Interviewer: The target is an amino acid kinase family protein from Gammaproteobacteria, or possibly one domain of it: MLIVKLGGSLYRTAELKSWLALLAEYAQHESVVIVPGGGPFADMVREAQALHDFDDQHAHHMALLAMAQYGLILHALQPSAITINTPAQAPTSGQLAIWLPDDQLLQAEELMQNWDITSDSLALWFAQQHAQSKLALIKCVPVTTGEMNVLSENGVIDQGFRALFQQHPVETYLVHYQQLNNFPKSGVVLG

The starting design is a 64-residue minibinder: MTKQERAQEAFRAVRRRSGGRLPFGFDDDDFVARLMELSDEDLDVARGLDAKDAFLFILAKRRQ

Computed backbone of the complex, before any changes:
Amino acid sequence: MLIVKLGGSLYRTAELKSWLALLAEYAQHESVVIVPGGGPFADMVREAQALHDFDDQHAHHMALLAMAQYGLILHALQPSAITINTPAQAPTSGQLAIWLPDDQLLQAEELMQNWDITSDSLALWFAQQHAQSKLALIKCVPVTTGEMNVLSENGVIDQGFRALFQQHPVETYLVHYQQLNNFPKSGVVLG
Amino acid sequence: MTKQERAQEAFRAVRRRSGGRLPFGFDDDDFVARLMELSDEDLDVARGLDAKDAFLFILAKRRQ
């Protein structure tokens, strides 16, 4: 099973549709789950919190809903995909699925104890629920190294992701959004 | 310096001003990607802000 995080920065790119087509083709050989970023919907959550000054718990919940809204755009663009709400619903045979987070995720204690959780960290957490899964993170910034300290310093991965990865490593590729050829092996292996 | 390198330096400056934390629900590369959208002049402004104010500044610039 391949877990693929399609970040919110892809929202305005021409490559978004190319990625959905590529992943639908890849899914014929190995099950694929797309984890959406928050896209423009997460921007509204941040703006709303700055204006109304509500706590991080409410903001995190709204960010999960933002991922689901972006996921519905992805489904509209690739309607052959199935939609799922939980890791247990992930396909075991060659299908493309799009993860639409919902309130069930708020009951995951390991996620609720770390309010610095991001969509990369959620994609990793999803992958960790499945034996022998692989992870691909589609990045809008070039990546030249798999070294965790450098990636964290340069803002390619966050501290929550790094901590979660050290607890339960998953074979992970960092792939530039313009590098569609030879996916995912063309990417930088996280190490 | 490349635009990416300047944006990554600005990200580190914003992160330092924010006690090493960034706003929830984002990957750090999404923030770097948004810093790369700024003009060089606006990037210099953003690097002097904490994470909350830098995001609001970025959003205001998108609306122009």

Where do they meet?

Designer: The binder's first helix lies along target residues 142 and 152 to 155. A loop and the start of its second helix reach target Lys5, Ser9, His60 and Lys139, while its fourth helix faces target Asp43 to Ala50. All structures and binding effects here are computed and would need testing in the laboratory. Each step is compared with the template, the best design so far.

Interviewer: The first step changes binder Asp27 to Tyr and Arg63 to His. They form salt bridges with target Lys5 and Glu47, respectively. Should I worry about binding?

Designer: No, it is predicted to stay about the same, so the template stands. His63 has no lasting contact, but the binder shifts and Tyr27 settles against target His60, Ala63 and Met67. That new packing may offset the lost bridges.

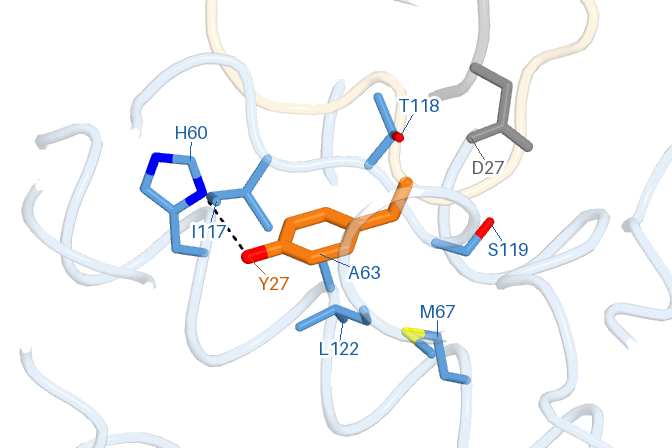
Asp27 to Tyr near target His60, Ala63 and Met67, with the old binder laid onto the new pose, the old side chain gray, the new orange and target residues blue. Throughout, dashed lines are the polar contacts of just the one model drawn; a bond that most other predictions lack is treated as absent in the text.

Interviewer: Binder Gln4 hydrogen-bonds to target Pro142's backbone, and Phe24 rests on target Ala59, His60 and Ala63. Do Gln4 to Arg and Phe24 to Glu make it stickier?

Designer: No, less sticky in the prediction, so both are dropped. Arg4 only leans on Pro142. Glu24 hydrogen-bonds to His60 but sits against target Asp56 and Trp115. A carboxylate probably suits that partly nonpolar, partly acidic patch poorly, though either replacement could be responsible.

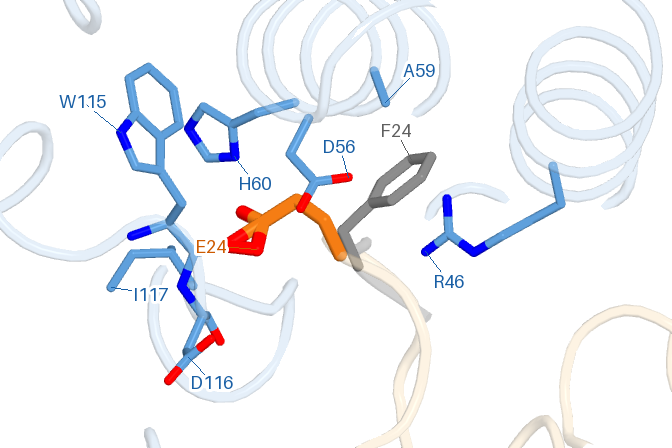
Phe24 to Glu near target Asp56, His60 and Trp115.

Interviewer: Binder Arg21 pairs with target Asp116, and Asp30 hydrogen-bonds to target Ser9. Arg21 to Asp with Asp30 to Asn: keep or toss?

Designer: Either, as predicted binding hardly moves; the template stays. Asp21 now faces a like charge and Asn30 loses its hold on Ser9, which suggests neither original contact is essential here.

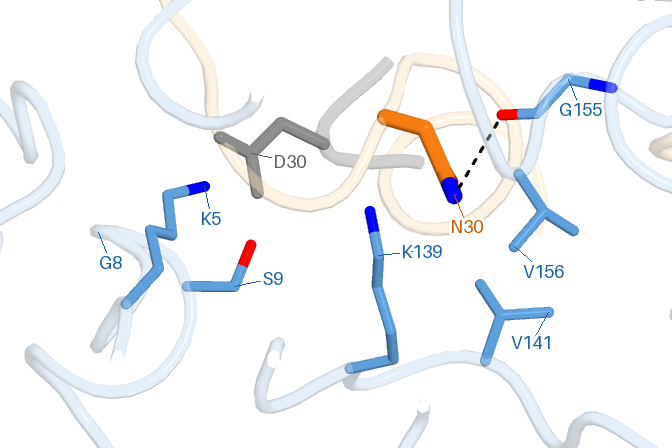
Asp30 to Asn near target Gly8 and Ser9.

Interviewer: Binder Phe24 also has a backbone hydrogen bond to target Arg46. After Phe24 to His alone, how well does it bind?

Designer: Probably about as well as before, so Phe stays. His24 lies against target Asp56, Ala59, His60 and Trp115, and hydrogen-bonds to Trp115's backbone. Another flat ring seems an adequate substitute.

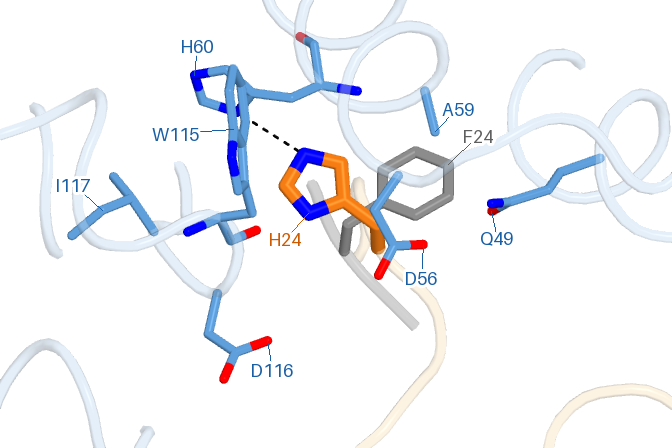
Phe24 to His near target Asp56, His60 and Trp115.

Interviewer: Take binder Gln4 to Glu, at target Pro142, together with Phe26 to Met, where the ring rests on target Arg46. How would you categorise that?

Designer: Predicted to enhance affinity, and both enter the template. Glu4 and Met26 keep the same packing partners, while binder Gly25 gains a backbone hydrogen bond to target Asp116. Flexible methionine may let the loop settle better, but the credit can't be divided.

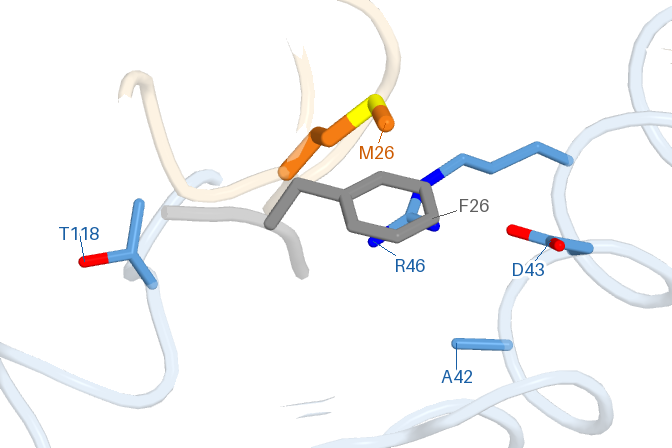
Phe26 to Met near target Asp43 and Arg46.

Interviewer: Binder Asp27 now engages target Lys5, Thr118, Ser119 and Asp120. Asp29 pairs with target Lys139 and bonds backbone to backbone with Gly155. Do Asp27 to Met and Asp29 to Thr improve affinity?

Designer: No, predicted affinity drops sharply, and both are discarded. The binder shifts, leaving Met27 against target Gly155, Ile157 and Asp158, and Thr29 against Val141 and Val156. Packing apparently can't replace the polar links lost at both positions.

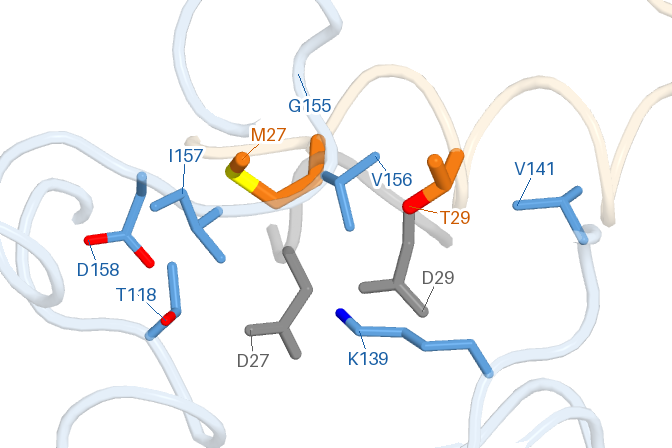
Asp27 to Met and Asp29 to Thr near target Lys139, Val156 and Asp158.

Interviewer: Binder Gly25 bonds to target Asp116, and Asp30 to both the side chain and backbone of target Ser9. Might Gly25 to Ala with Asp30 to Lys wreck binding?

Designer: Yes, it is predicted to be far weaker, so neither stays. Ala25's backbone bonds to target Arg46 instead, and Lys30 leaves Ser9 for target Asp43. Asn30 also lost Ser9 without evident harm, so the cause may be lysine's length and charge, or a loop that needs glycine's flexibility.

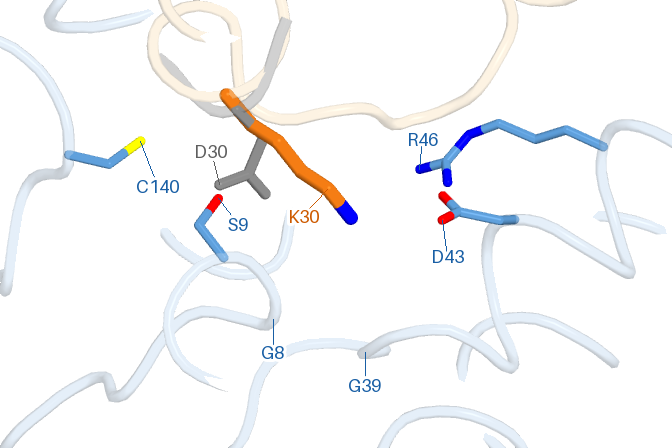
Asp30 to Lys near target Ser9 and Asp43.

Interviewer: Binder Arg12 hydrogen-bonds to target Glu153's backbone, and Asp27 holds its network around target Lys5. Is it stickier with Arg12 to Met and Asp27 to Ser?

Designer: No, it is modelled as less sticky, and the template is unchanged. Met12 finds no regular partner, and Ser27 only grazes target Thr118 and Asp120. Short, uncharged serine can't supply the salt bridge, though losing Arg12 may matter too.

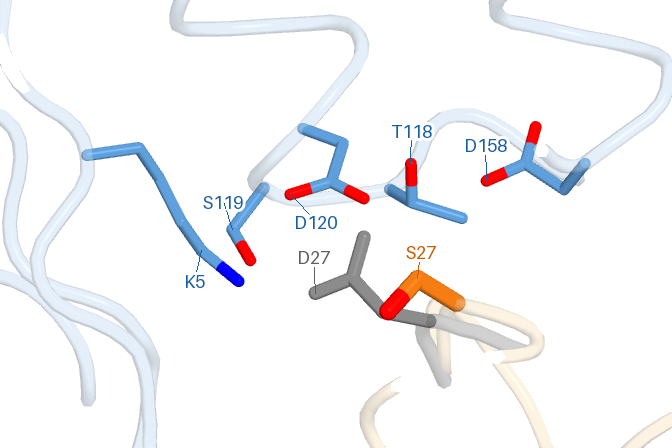
Asp27 to Ser near target Lys5, Thr118 and Asp120.

Interviewer: Binder Asp29 pairs with target Lys139 and also sits near target Asp120. Asp29 to Ser: keep or toss?

Designer: Keep; predicted binding improves, and this becomes the template. Ser29 hydrogen-bonds to Lys139 and preserves the backbone bond to target Gly155. It likely helps by removing repulsion from Asp120 while still satisfying the lysine. Thr29 removed the charge too, but came with Met27 and lost both links.

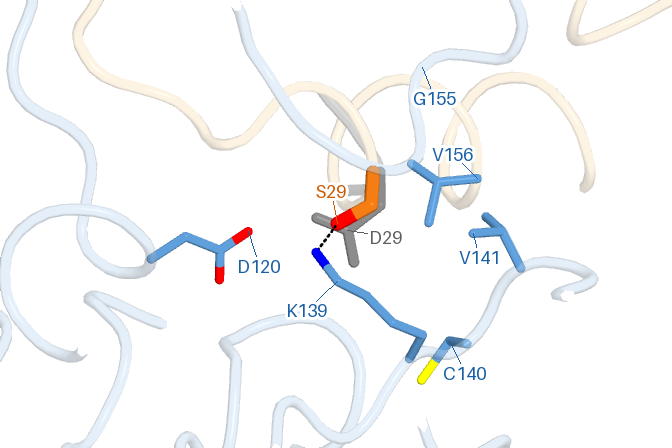
Asp29 to Ser near target Asp120, Lys139 and Gly155.

Interviewer: Binder Asp28 lies against target Gly155 and Asp158. Arg34 pairs with target Asp43, close to target Arg46. After Asp28 to Ser and Arg34 to Gln, how well does it bind?

Designer: Better, by prediction, and both are carried forward. Ser28 hydrogen-bonds to the backbones of Gly155 and Asp158, and Gln34 to Asp43. Each puts a neutral polar group where a charge sat near its own kind, a plausible reason for their joint gain.

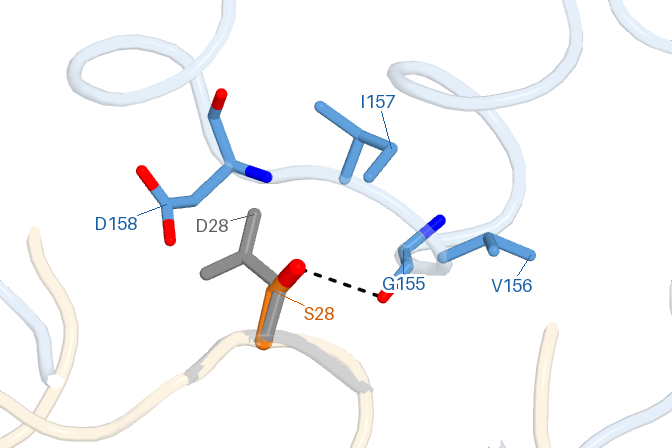
Asp28 to Ser near target Gly155 and Asp158.

Interviewer: Binder Arg21 now has no stable contact, and Leu59 rests on target Glu47. Where do you place Arg21 to Lys with Leu59 to Met?

Designer: Affinity-neutral in the prediction, so the template holds. Lys21 just brushes target Asp116, and Met59 reaches Asp43 as well as Glu47. Both keep their chemical character, which may explain why little changes.

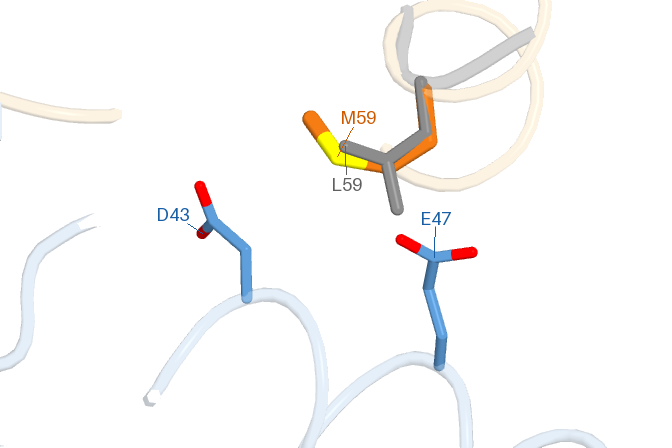
Leu59 to Met near target Asp43 and Glu47.

Interviewer: Binder Asp27 still pairs with target Lys5, and Gln34 bonds to target Asp43. Does affinity improve with Asp27 to His and Gln34 to Ala?

Designer: No, computed affinity falls a long way, and both are rejected. His27 hydrogen-bonds to target Thr118 and Ser119 but lacks the salt bridge, while Ala34 loses Asp43. Binder Ser28 and Asp30 each lose a hydrogen bond too, so the polar network appears to loosen more widely.

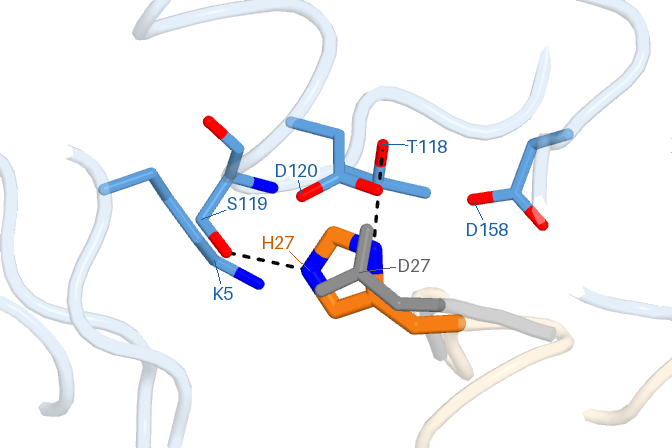
Asp27 to His near target Lys5, Thr118 and Ser119.

Interviewer: Binder Phe11 sits on target Asn154 and Gly155. Is Phe11 to Tyr cause for concern?

Designer: No, it seems to leave modelled binding alone, and Phe remains. Tyr11 covers the same residues with no hydrogen bond from its hydroxyl, so the ring probably does the work.

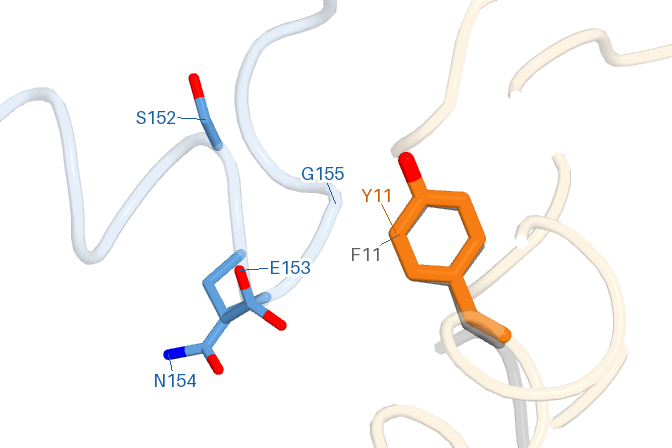
Phe11 to Tyr near target Asn154 and Gly155.

Interviewer: Binder Phe24 nestles by target His60 and Trp115, and Ser28 bonds to the target backbone at Gly155 and Asp158. Do Phe24 to Tyr and Ser28 to Asp make it stickier?

Designer: No, about equally sticky as computed, so neither is adopted. Tyr24 adds hydrogen bonds to His60 and Trp115's backbone, while Asp28 gives up serine's. The effects may cancel, or Ser28 may matter less than Gln34 in their earlier joint gain.

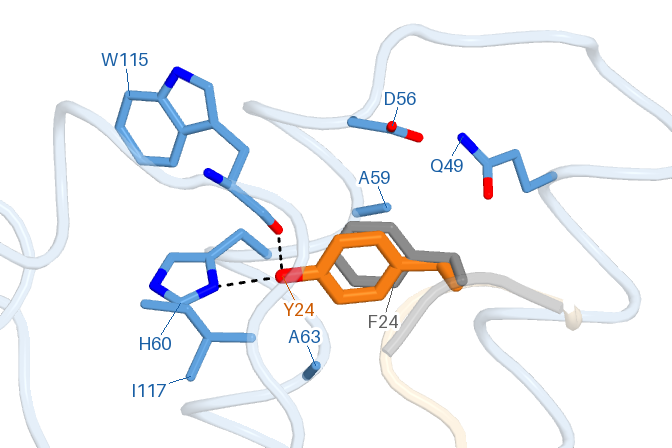
Phe24 to Tyr near target Ala59, His60 and Trp115.

Interviewer: Binder Gln8 touches target Asn154, and Arg15 hydrogen-bonds to target Ser152's backbone. Gln8 to Met with Arg15 to Leu: keep or toss?

Designer: Either; predicted binding is much the same, and the template stays. Met8 adds packing on target Pro142, while Leu15 loses contact. These may be forgiving positions, or the changes may balance.

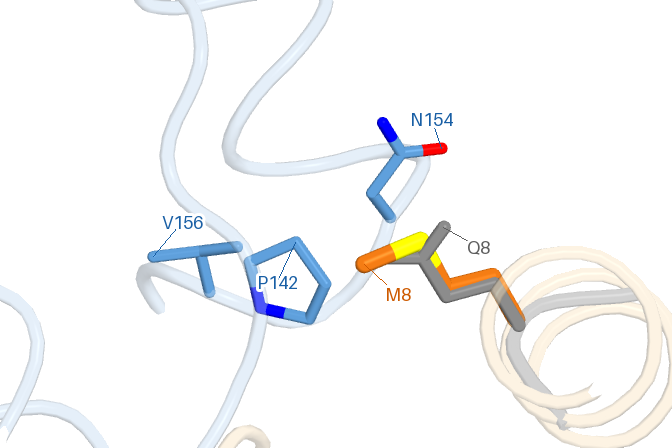
Gln8 to Met near target Pro142 and Asn154.

Interviewer: Binder Arg21 has no settled partner. How well does it bind after Arg21 to Lys alone?

Designer: Probably about as well as before, so Arg stays. Lys21 also makes no persistent contact, fitting a position that contributes little.

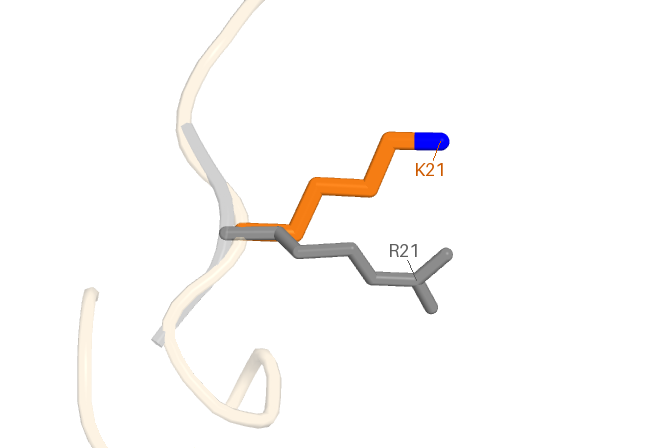
Arg21 to Lys, with no target residue close enough to be drawn.

Interviewer: And how would you class Leu59 to Met alone, where the binder rests on target Glu47?

Designer: Neutral for predicted affinity, so Leu stays. Met59 again spans target Asp43 and Glu47, but extra nonpolar contact with these acidic residues apparently offers little.

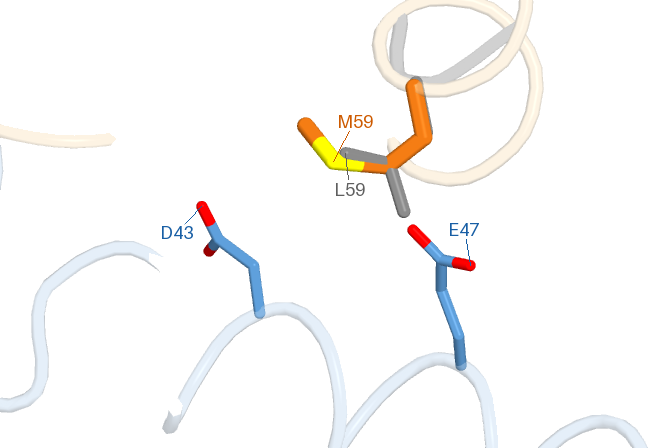
Leu59 to Met near target Asp43 and Glu47.

Interviewer: Which design is best overall?

Designer: The one combining Gln4 to Glu, Phe26 to Met, Asp28 to Ser, Asp29 to Ser and Arg34 to Gln. It is predicted to bind far better than the start, with a confidently modelled interface: MTKEERAQEAFRAVRRRSGGRLPFGMDSSDFVAQLMELSDEDLDVARGLDAKDAFLFILAKRRQ

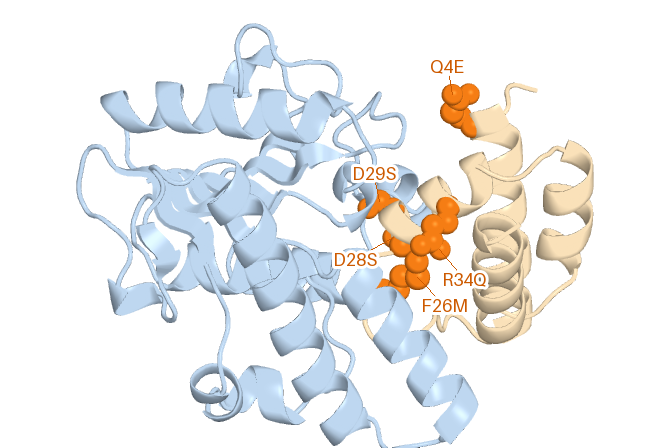
The whole final complex, with the target pale blue, the binder pale orange and side chains that differ from the start as orange spheres.

Interviewer: What does this target want from a binder?

Designer: The predictions favor a polar core flanked by rings. Binder Asp27 engages target Lys5, Thr118 and Ser119. Every replacement there came paired with another, and only the Tyr design held level, in a shifted pose. Ser29 is the clearest lesson: a small neutral side chain can bond to target Lys139 without repelling Asp120. Gln34 offers similarly neutral bonding to target Asp43, while position 28 appears to accept Ser or Asp.

They also favor a ring at binder position 24, by target His60 and Trp115, and tolerate either Phe or Tyr at 11. Glu4 and Met26 are supported as a pair. Keep Gly25 and Arg12, and avoid Glu24, Lys30 and Ala34, remembering that those warnings all come from paired replacements. Conservative changes at 21 and 59 are expected to add little.